Tuning a nanobody against an archaeal DUF1320 protein

The target is a DUF1320 domain-containing protein from a Nitrososphaeria archaeon.

Target sequence: MYVRYASKSMVIERLVPNPSERLEFENIYGADIESKLQAADAFIDAMLQGYVDVPLNDPPRILMEAAADCAAALFLFDRKDVESARELMARCEKLVEVFRSRFRYFGLAGATE

Starting binder, a 117-residue nanobody: QVQLQESGGGLVQAGGSLRLSCAASGSISRIRDMGWYRQAPGKQRELVAVILVDGTKYADSVKGRFTISRDNAKNTVYLQMDSLRPEDTAVYYCNAYDFGGSISSYWGQGTQVTVSS

Computed backbone of the complex, before any changes:
Amino acid sequence: MYVRYASKSMVIERLVPNPSERLEFENIYGADIESKLQAADAFIDAMLQGYVDVPLNDPPRILMEAAADCAAALFLFDRKDVESARELMARCEKLVEVFRSRFRYFGLAGATE
Amino acid sequence: QVQLQESGGGLVQAGGSLRLSCAASGSISRIRDMGWYRQAPGKQRELVAVILVDGTKYADSVKGRFTISRDNAKNTVYLQMDSLRPEDTAVYYCNAYDFGGSISSYWGQGTQVTVSS
Repeated sequence: MYVRYASKSMVIERLVPNPSERLEFENIYGADIESKLQAADAFIDAMLQGYVDVPLNDPPRILMEAAADCAAALFLFDRKDVESARELMARCEKLVEVFRSRFRYFGLAGATE
Repeated sequence: QVQLQESGGGLVQAGGSLRLSCAASGSISRIRDMGWYRQAPGKQRELVAVILVDGTKYADSVKGRFTISRDNAKNTVYLQMDSLRPEDTAVYYCNAYDFGGSISSYWGQGTQVTVSS
């Protein structure tokens, strides 16, 4: 399983404030977190389409932070913590928008279809 | 505030069976993931089984012998322990994660399981 933007540890740090509990959390939830990271990568690539070539080989820190936020949000949606999940999802989207604002939109190929 | 109450522990001969129960009470509306851990004297607490939103997970040492299940109407999780061995002797603890606002874990007080040879 390939995770390109964020690591499991970045997600777990957002979900589990107490460091002493993180290893056990990863033991239980690691596979679910990996699945959420894959979904977050795809979501971010979709938001970047038309601004930069995706997938990025060396993603900047801002996108790593975004992917961790998005993955954490997806994890919490499954567990009905909707308020926390929405906050994290909004942060993810904002970070991606800030990153892509540096680039001119060149990919209207989808829009011309 | 979540309270967890274990029951069903006791003394049993090797090859026997026990069924542990853990009843959750209090502010339990966001309790989705529950499980069992155990701690033998002089050893670290270890995962036995968990029942999660997306499935179950078992320690390798108990696969095929223990079964975790849940009765959502009673907010109770069960651990059916079959083919018990002396090495299963431990205090068994119920655990739950509350994902509301700030992630918190809750633990019961434990129930003793003793398997005689």

The site on the target is mostly helical. It includes the hydrophobic and aromatic residues Leu15, Phe25, Ile28, Tyr29, Phe75 and Leu76, the charged Glu24, Asp32, Asp78 and Arg79, and a loop carrying Lys80 and Asp81. Numbering runs sequentially along each chain and follows no antibody scheme.

All structures and outcomes here are computed predictions, and none has been measured. Each mutant is compared with the parent, meaning the best design so far. The starting nanobody has no reliable predicted position on the target.

Problem: What happens to binding when the binder carries K57Q?

Solution: Binding probably stays level, so the parent is kept. The substitution removes a positive charge from CDR2, the second of the three binding loops, and neither version settles convincingly on the target.

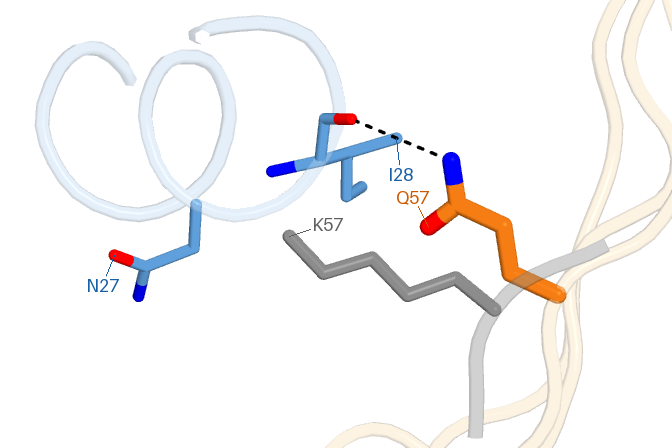
K57Q near target Asn27 and Ile28, with the old side chain in gray, the new one in orange and target residues in blue. Throughout, dashed lines are the polar contacts of just the one model drawn; a bond that most other predictions lack is treated as absent in the text.

Problem: F99N would impair recognition of the target. True?

Solution: True, recognition is predicted to suffer. A small polar amide replaces an aromatic ring in CDR3. The lost hydrophobic surface may matter, though there are no dependable contacts to confirm it.

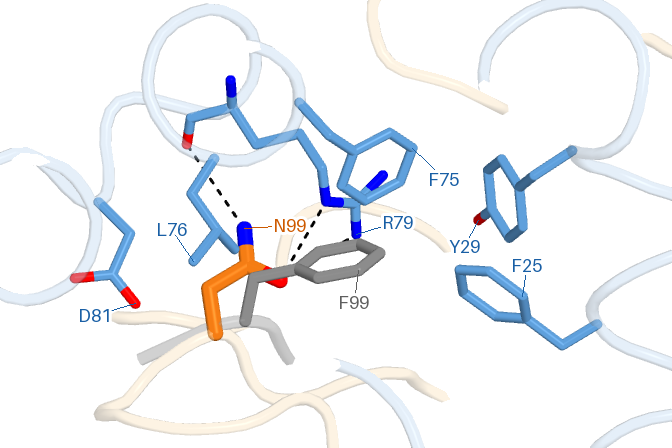
F99N with target Phe25, Tyr29, Phe75 and Arg79.

Problem: Would K57V+G101L+S105N compromise the binder's hold on the target?

Solution: Yes, it likely would. CDR2 trades a charge for a branched hydrophobic group, while CDR3 loses a flexible glycine and gains an amide. With the placement uncertain, the cause stays open.

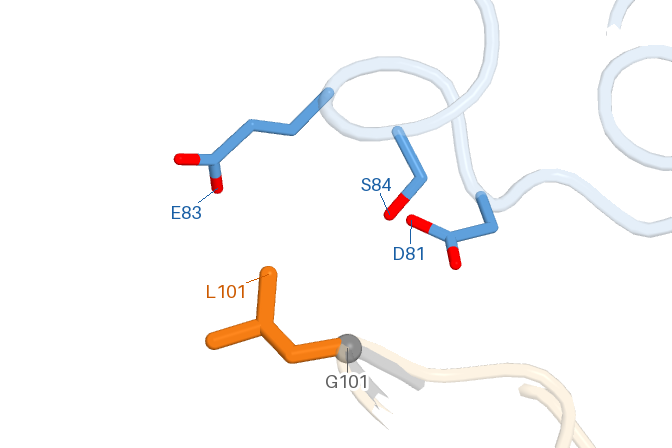
G101L with target Asp81, Glu83 and Ser84.

Problem: Is D33N+D54Y+K57Y expected to enhance or reduce affinity?

Solution: It is expected to reduce it. The binder loses two carboxylates and a lysine across CDR1 and CDR2, and gains two bulky rings. Either lost charge or added bulk could be responsible.

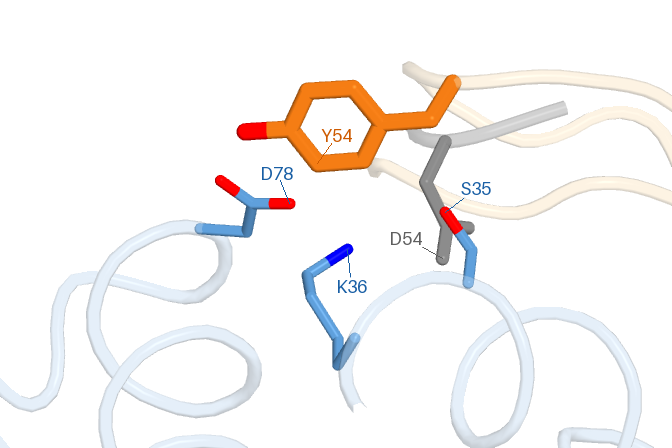
D54Y with target Ser35, Lys36 and Asp78, the parent overlaid on the mutant's pose.

Problem: What happens to affinity when V53G+F99Y is introduced?

Solution: Predicted affinity falls. Binder position 53 loses its side chain, and position 99 keeps its ring but gains a hydroxyl. Both become less hydrophobic, though their effects cannot be separated.

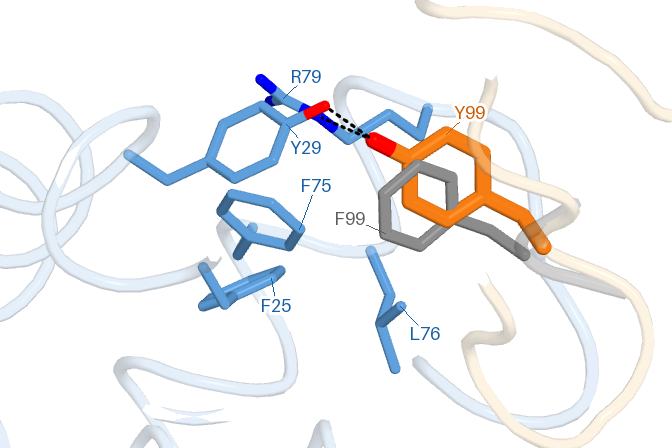
F99Y with target Phe25, Tyr29, Phe75 and Arg79.

Problem: How does binding respond when the binder carries F99L+S105Y?

Solution: It probably deteriorates. Leucine keeps binder position 99 hydrophobic but lacks a flat aromatic face. Shape may therefore count, although the larger residue at 105 could also be the cause.

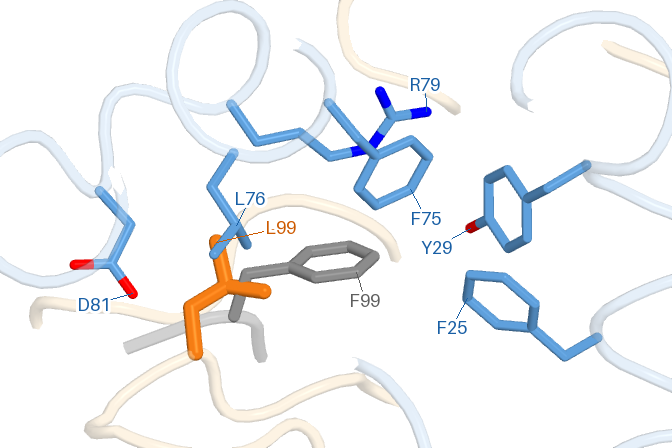
F99L with target Phe25, Tyr29, Phe75 and Leu76.

Problem: I28T+G101L+I103T would impair recognition. True?

Solution: Not true; predicted recognition stays steady, and the parent is retained. Two binder isoleucines become smaller, more polar threonines, and a glycine becomes leucine. The combination seems tolerated but yields no well-defined complex.

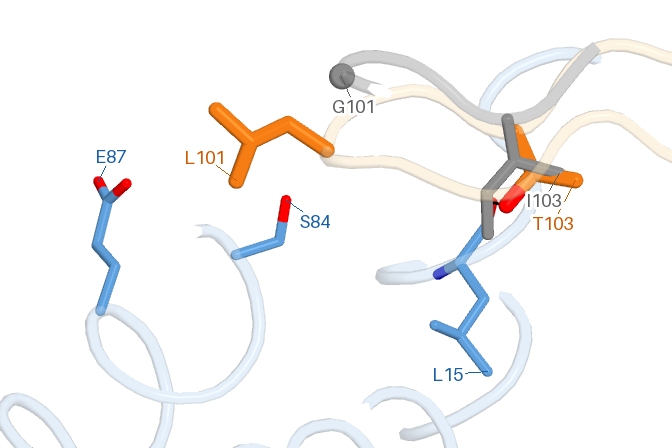
G101L+I103T with target Leu15, Ser84 and Glu87, the parent overlaid on the mutant's pose.

Problem: Would R32Y+F99W loosen the binder's hold?

Solution: Yes, it probably would. CDR1 gives up a long, positive side chain, and the ring at binder position 99 grows into an indole. Extra aromatic surface apparently does not help in this pairing.

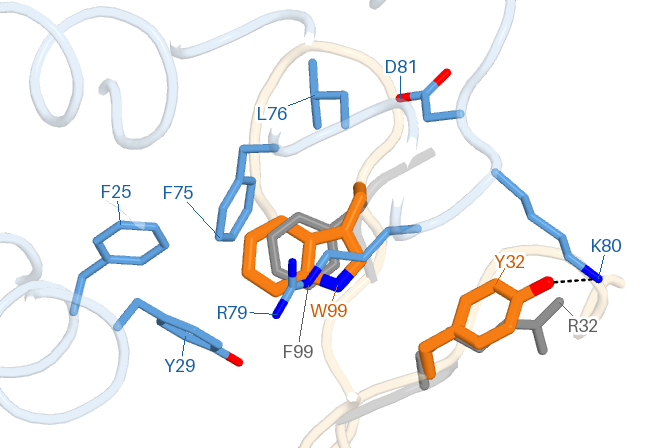
R32Y+F99W with target Phe25, Tyr29, Arg79 and Lys80.

Problem: Is G100D+G101L+S105E expected to be affinity-enhancing or affinity-reducing?

Solution: It is expected to be reducing. CDR3 gains two negative charges and loses two adjacent glycines, which may restrict how it bends. No trustworthy contacts are available to test that idea.

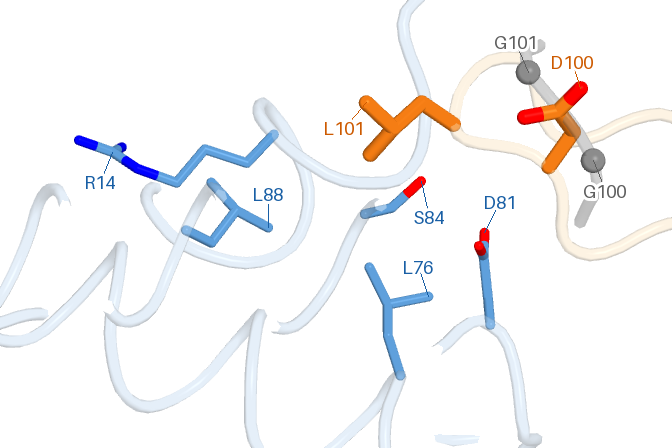
G100D+G101L with target Arg14, Leu76 and Asp81, the parent overlaid on the mutant's pose.

Problem: What happens to affinity when Y97D+G100F enters the binder?

Solution: Computed affinity falls. CDR3 swaps a ring for a carboxylate at 97 and gains a ring at 100. The tyrosine may be needed where it is, or the phenylalanine may fit poorly.

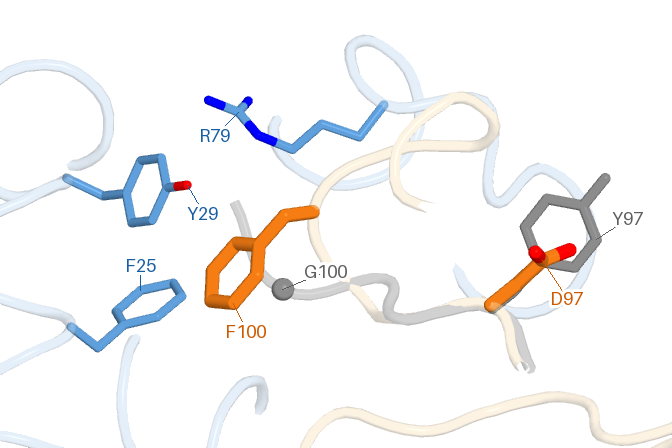
Y97D+G100F with target Phe25, Tyr29 and Arg79, the parent overlaid on the mutant's pose.

Problem: What happens to binding with L52E+F99I+I103L?

Solution: It probably deteriorates. Binder position 52 turns negative, Phe99 again loses its ring, and position 103 changes only its branching. The placement is too doubtful to single out a cause.

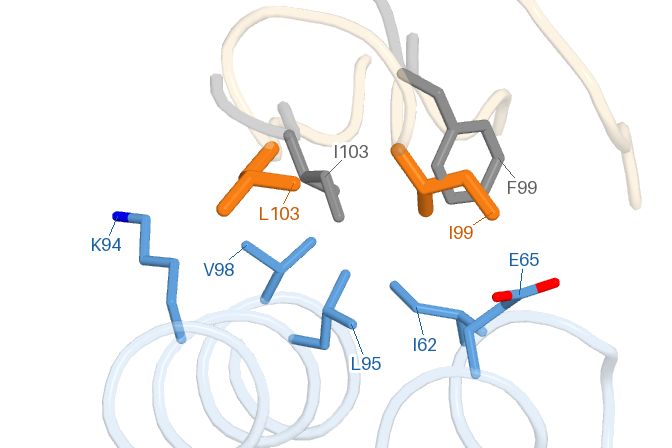
F99I+I103L with target Ile62, Glu65, Lys94 and Leu95, the parent overlaid on the mutant's pose.

Problem: Y97L+F99L+G101H would impair recognition. True?

Solution: True, modelled recognition is impaired, and the starting design remains the parent. Two CDR3 aromatics become leucines while a glycine becomes histidine. The result fits a preference for the original rings without proving it.

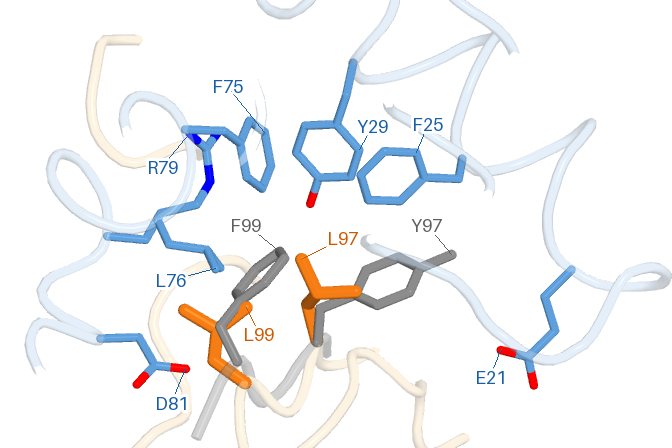
Y97L+F99L with target Phe25, Tyr29, Phe75 and Arg79.

Problem: Would R30K+L52K+I103T compromise the binder's hold?

Solution: Unlikely; the hold would probably tighten, and this mutant becomes the parent. The previously unsettled binder now has a defined position. Its Lys52, in CDR2, forms a salt bridge with target Asp32, hydrogen-bonds to the backbone of target Ile28 and lies against target Tyr29. Binder Thr103 hydrogen-bonds to the backbone of target Leu15, while binder Lys30 only grazes target Arg79, Lys80 and Asp81.

Lysine seems well suited to position 52, since its hydrocarbon stem can pack as leucine would and its charged tip can pair with an acid. The glutamate tried earlier would be expected to repel that acid. Still, no mutant isolates L52K, so the gain belongs to all three substitutions together.

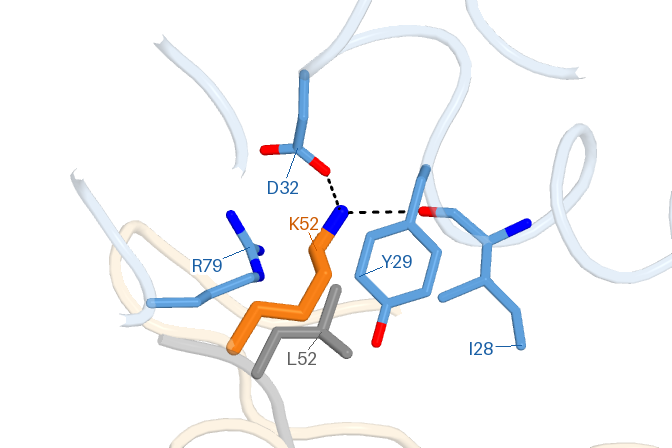
L52K with target Ile28, Tyr29, Asp32 and Arg79.

Problem: Is V50Y+G100R expected to enhance or reduce affinity?

Solution: It is expected to enhance it, and both substitutions carry forward. Binder Tyr50 rests on target Ile28 as valine did, and binder Arg100 brushes target Asp81 as glycine did. Elsewhere, binder Asp54 and Tyr97 gain packing against target Asp32 and Phe25 respectively, while binder Arg32 loses its packing against target Arg79. The larger ring may cover the target's isoleucine better or adjust how the binder sits, but its effect is not tested alone.

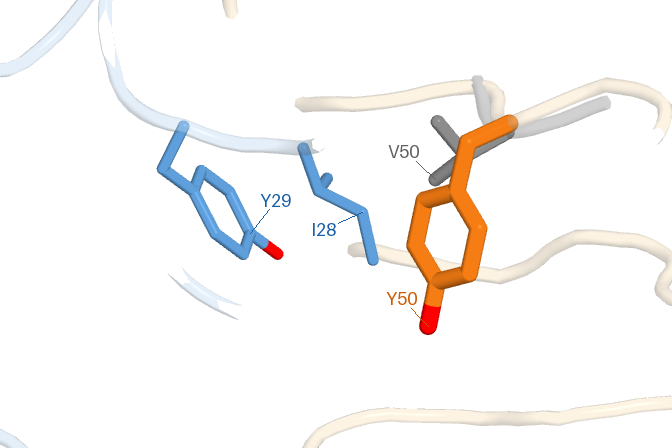
V50Y with target Ile28 and Tyr29.

Problem: What happens to affinity when D98A is introduced?

Solution: Predicted affinity rises, making this the new parent. Neither aspartate nor alanine at this CDR3 position keeps a contact with the target, so the effect looks indirect. The backbone of binder Gly101 gains a hydrogen bond to target Asp81, and binder Thr103 settles against target Phe25, while binder Lys57 stops packing against target Ile28. Removing a charge between the binder's Tyr97 and Phe99 may let the loop take a better-fitting shape.

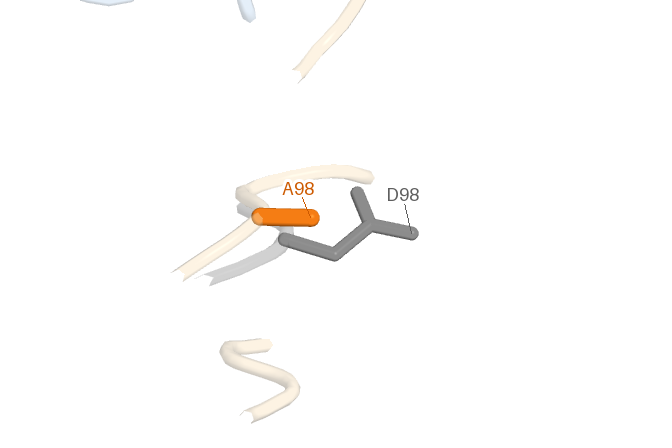
D98A, with no target residue near enough to draw.

Problem: What happens to binding when the binder carries I28T+K57Q+R100G?

Solution: Binding probably improves, and the substitutions are kept. Binder position 28, in CDR1, has no lasting target contact before or after. Binder Gln57 gives up the lysine's hydrogen bond to the backbone of target Asn27 and only skims target Asn27 and Ile28. Binder position 100 returns to glycine, still in marginal contact with target Asp81.

Elsewhere, binder Arg32 gains a hydrogen bond to the backbone of target Arg79, and binder Tyr37 and Tyr97 close in on target Ile28. In exchange, binder Lys30 loses a hydrogen bond to the backbone of target Lys80, and binder Leu47 and Phe99 lose packing against target Ile28 and Leu76 respectively. The substituted residues' own contacts do not explain the gain, which may come from this wider rearrangement.

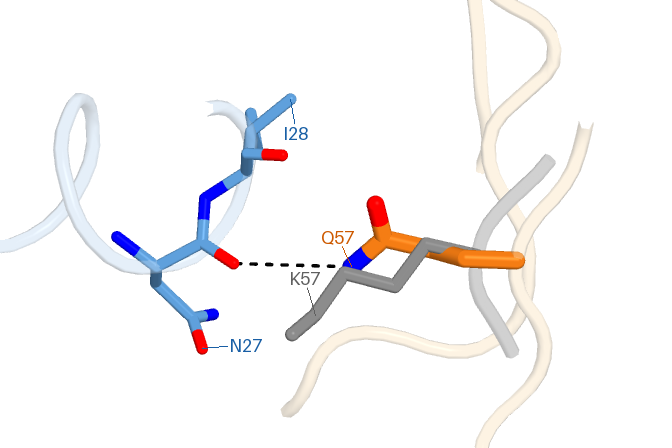
K57Q with target Asn27 and Ile28.

This last mutant is the best design overall, with a confidently modelled interface and far better predicted binding than the start. It carries I28T+R30K+V50Y+L52K+K57Q+D98A+I103T.

Final sequence: QVQLQESGGGLVQAGGSLRLSCAASGSTSKIRDMGWYRQAPGKQRELVAYIKVDGTQYADSVKGRFTISRDNAKNTVYLQMDSLRPEDTAVYYCNAYAFGGSTSSYWGQGTQVTVSS

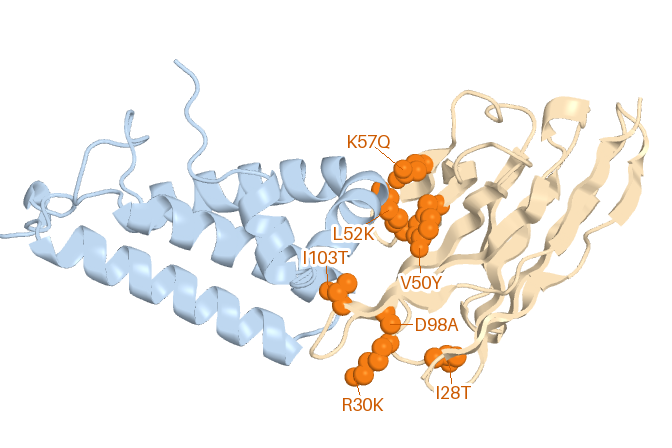
The final complex, with the target in pale blue, the binder in pale orange and side chains that differ from the start as orange spheres.

The predictions favor a binder that covers this target's hydrophobic patch with aromatic rings. Binder Phe99 meets target Phe25, Tyr29, Phe75 and Arg79, and binder Tyr97 spans target Phe25, Ile28 and Tyr29. The binder's Tyr50 and framework Tyr37 add to the cover on target Ile28.

Around that core, they favor complementary charges. Binder Lys52 pairs with target Asp32, binder Arg45 with target Glu24, and binder Asp33 and Asp54 with target Arg79, although Asp54 also sits near the target's like-charged Asp32 and Asp78. Binder Val53 and Arg32 further enclose target Arg79. In CDR3, the favored design has a small, neutral residue at 98, glycines at 100 and 101, and a threonine at 103 that hydrogen-bonds to the target backbone.

The predictions argue most clearly against replacing binder Phe99: every mutant that does so fares worse, though only asparagine is tested alone. Mutants that remove the binder's Tyr97, neutralize its Asp33 and Asp54, or put an acid at 52 are also disfavored, with the caution that each carries other substitutions too.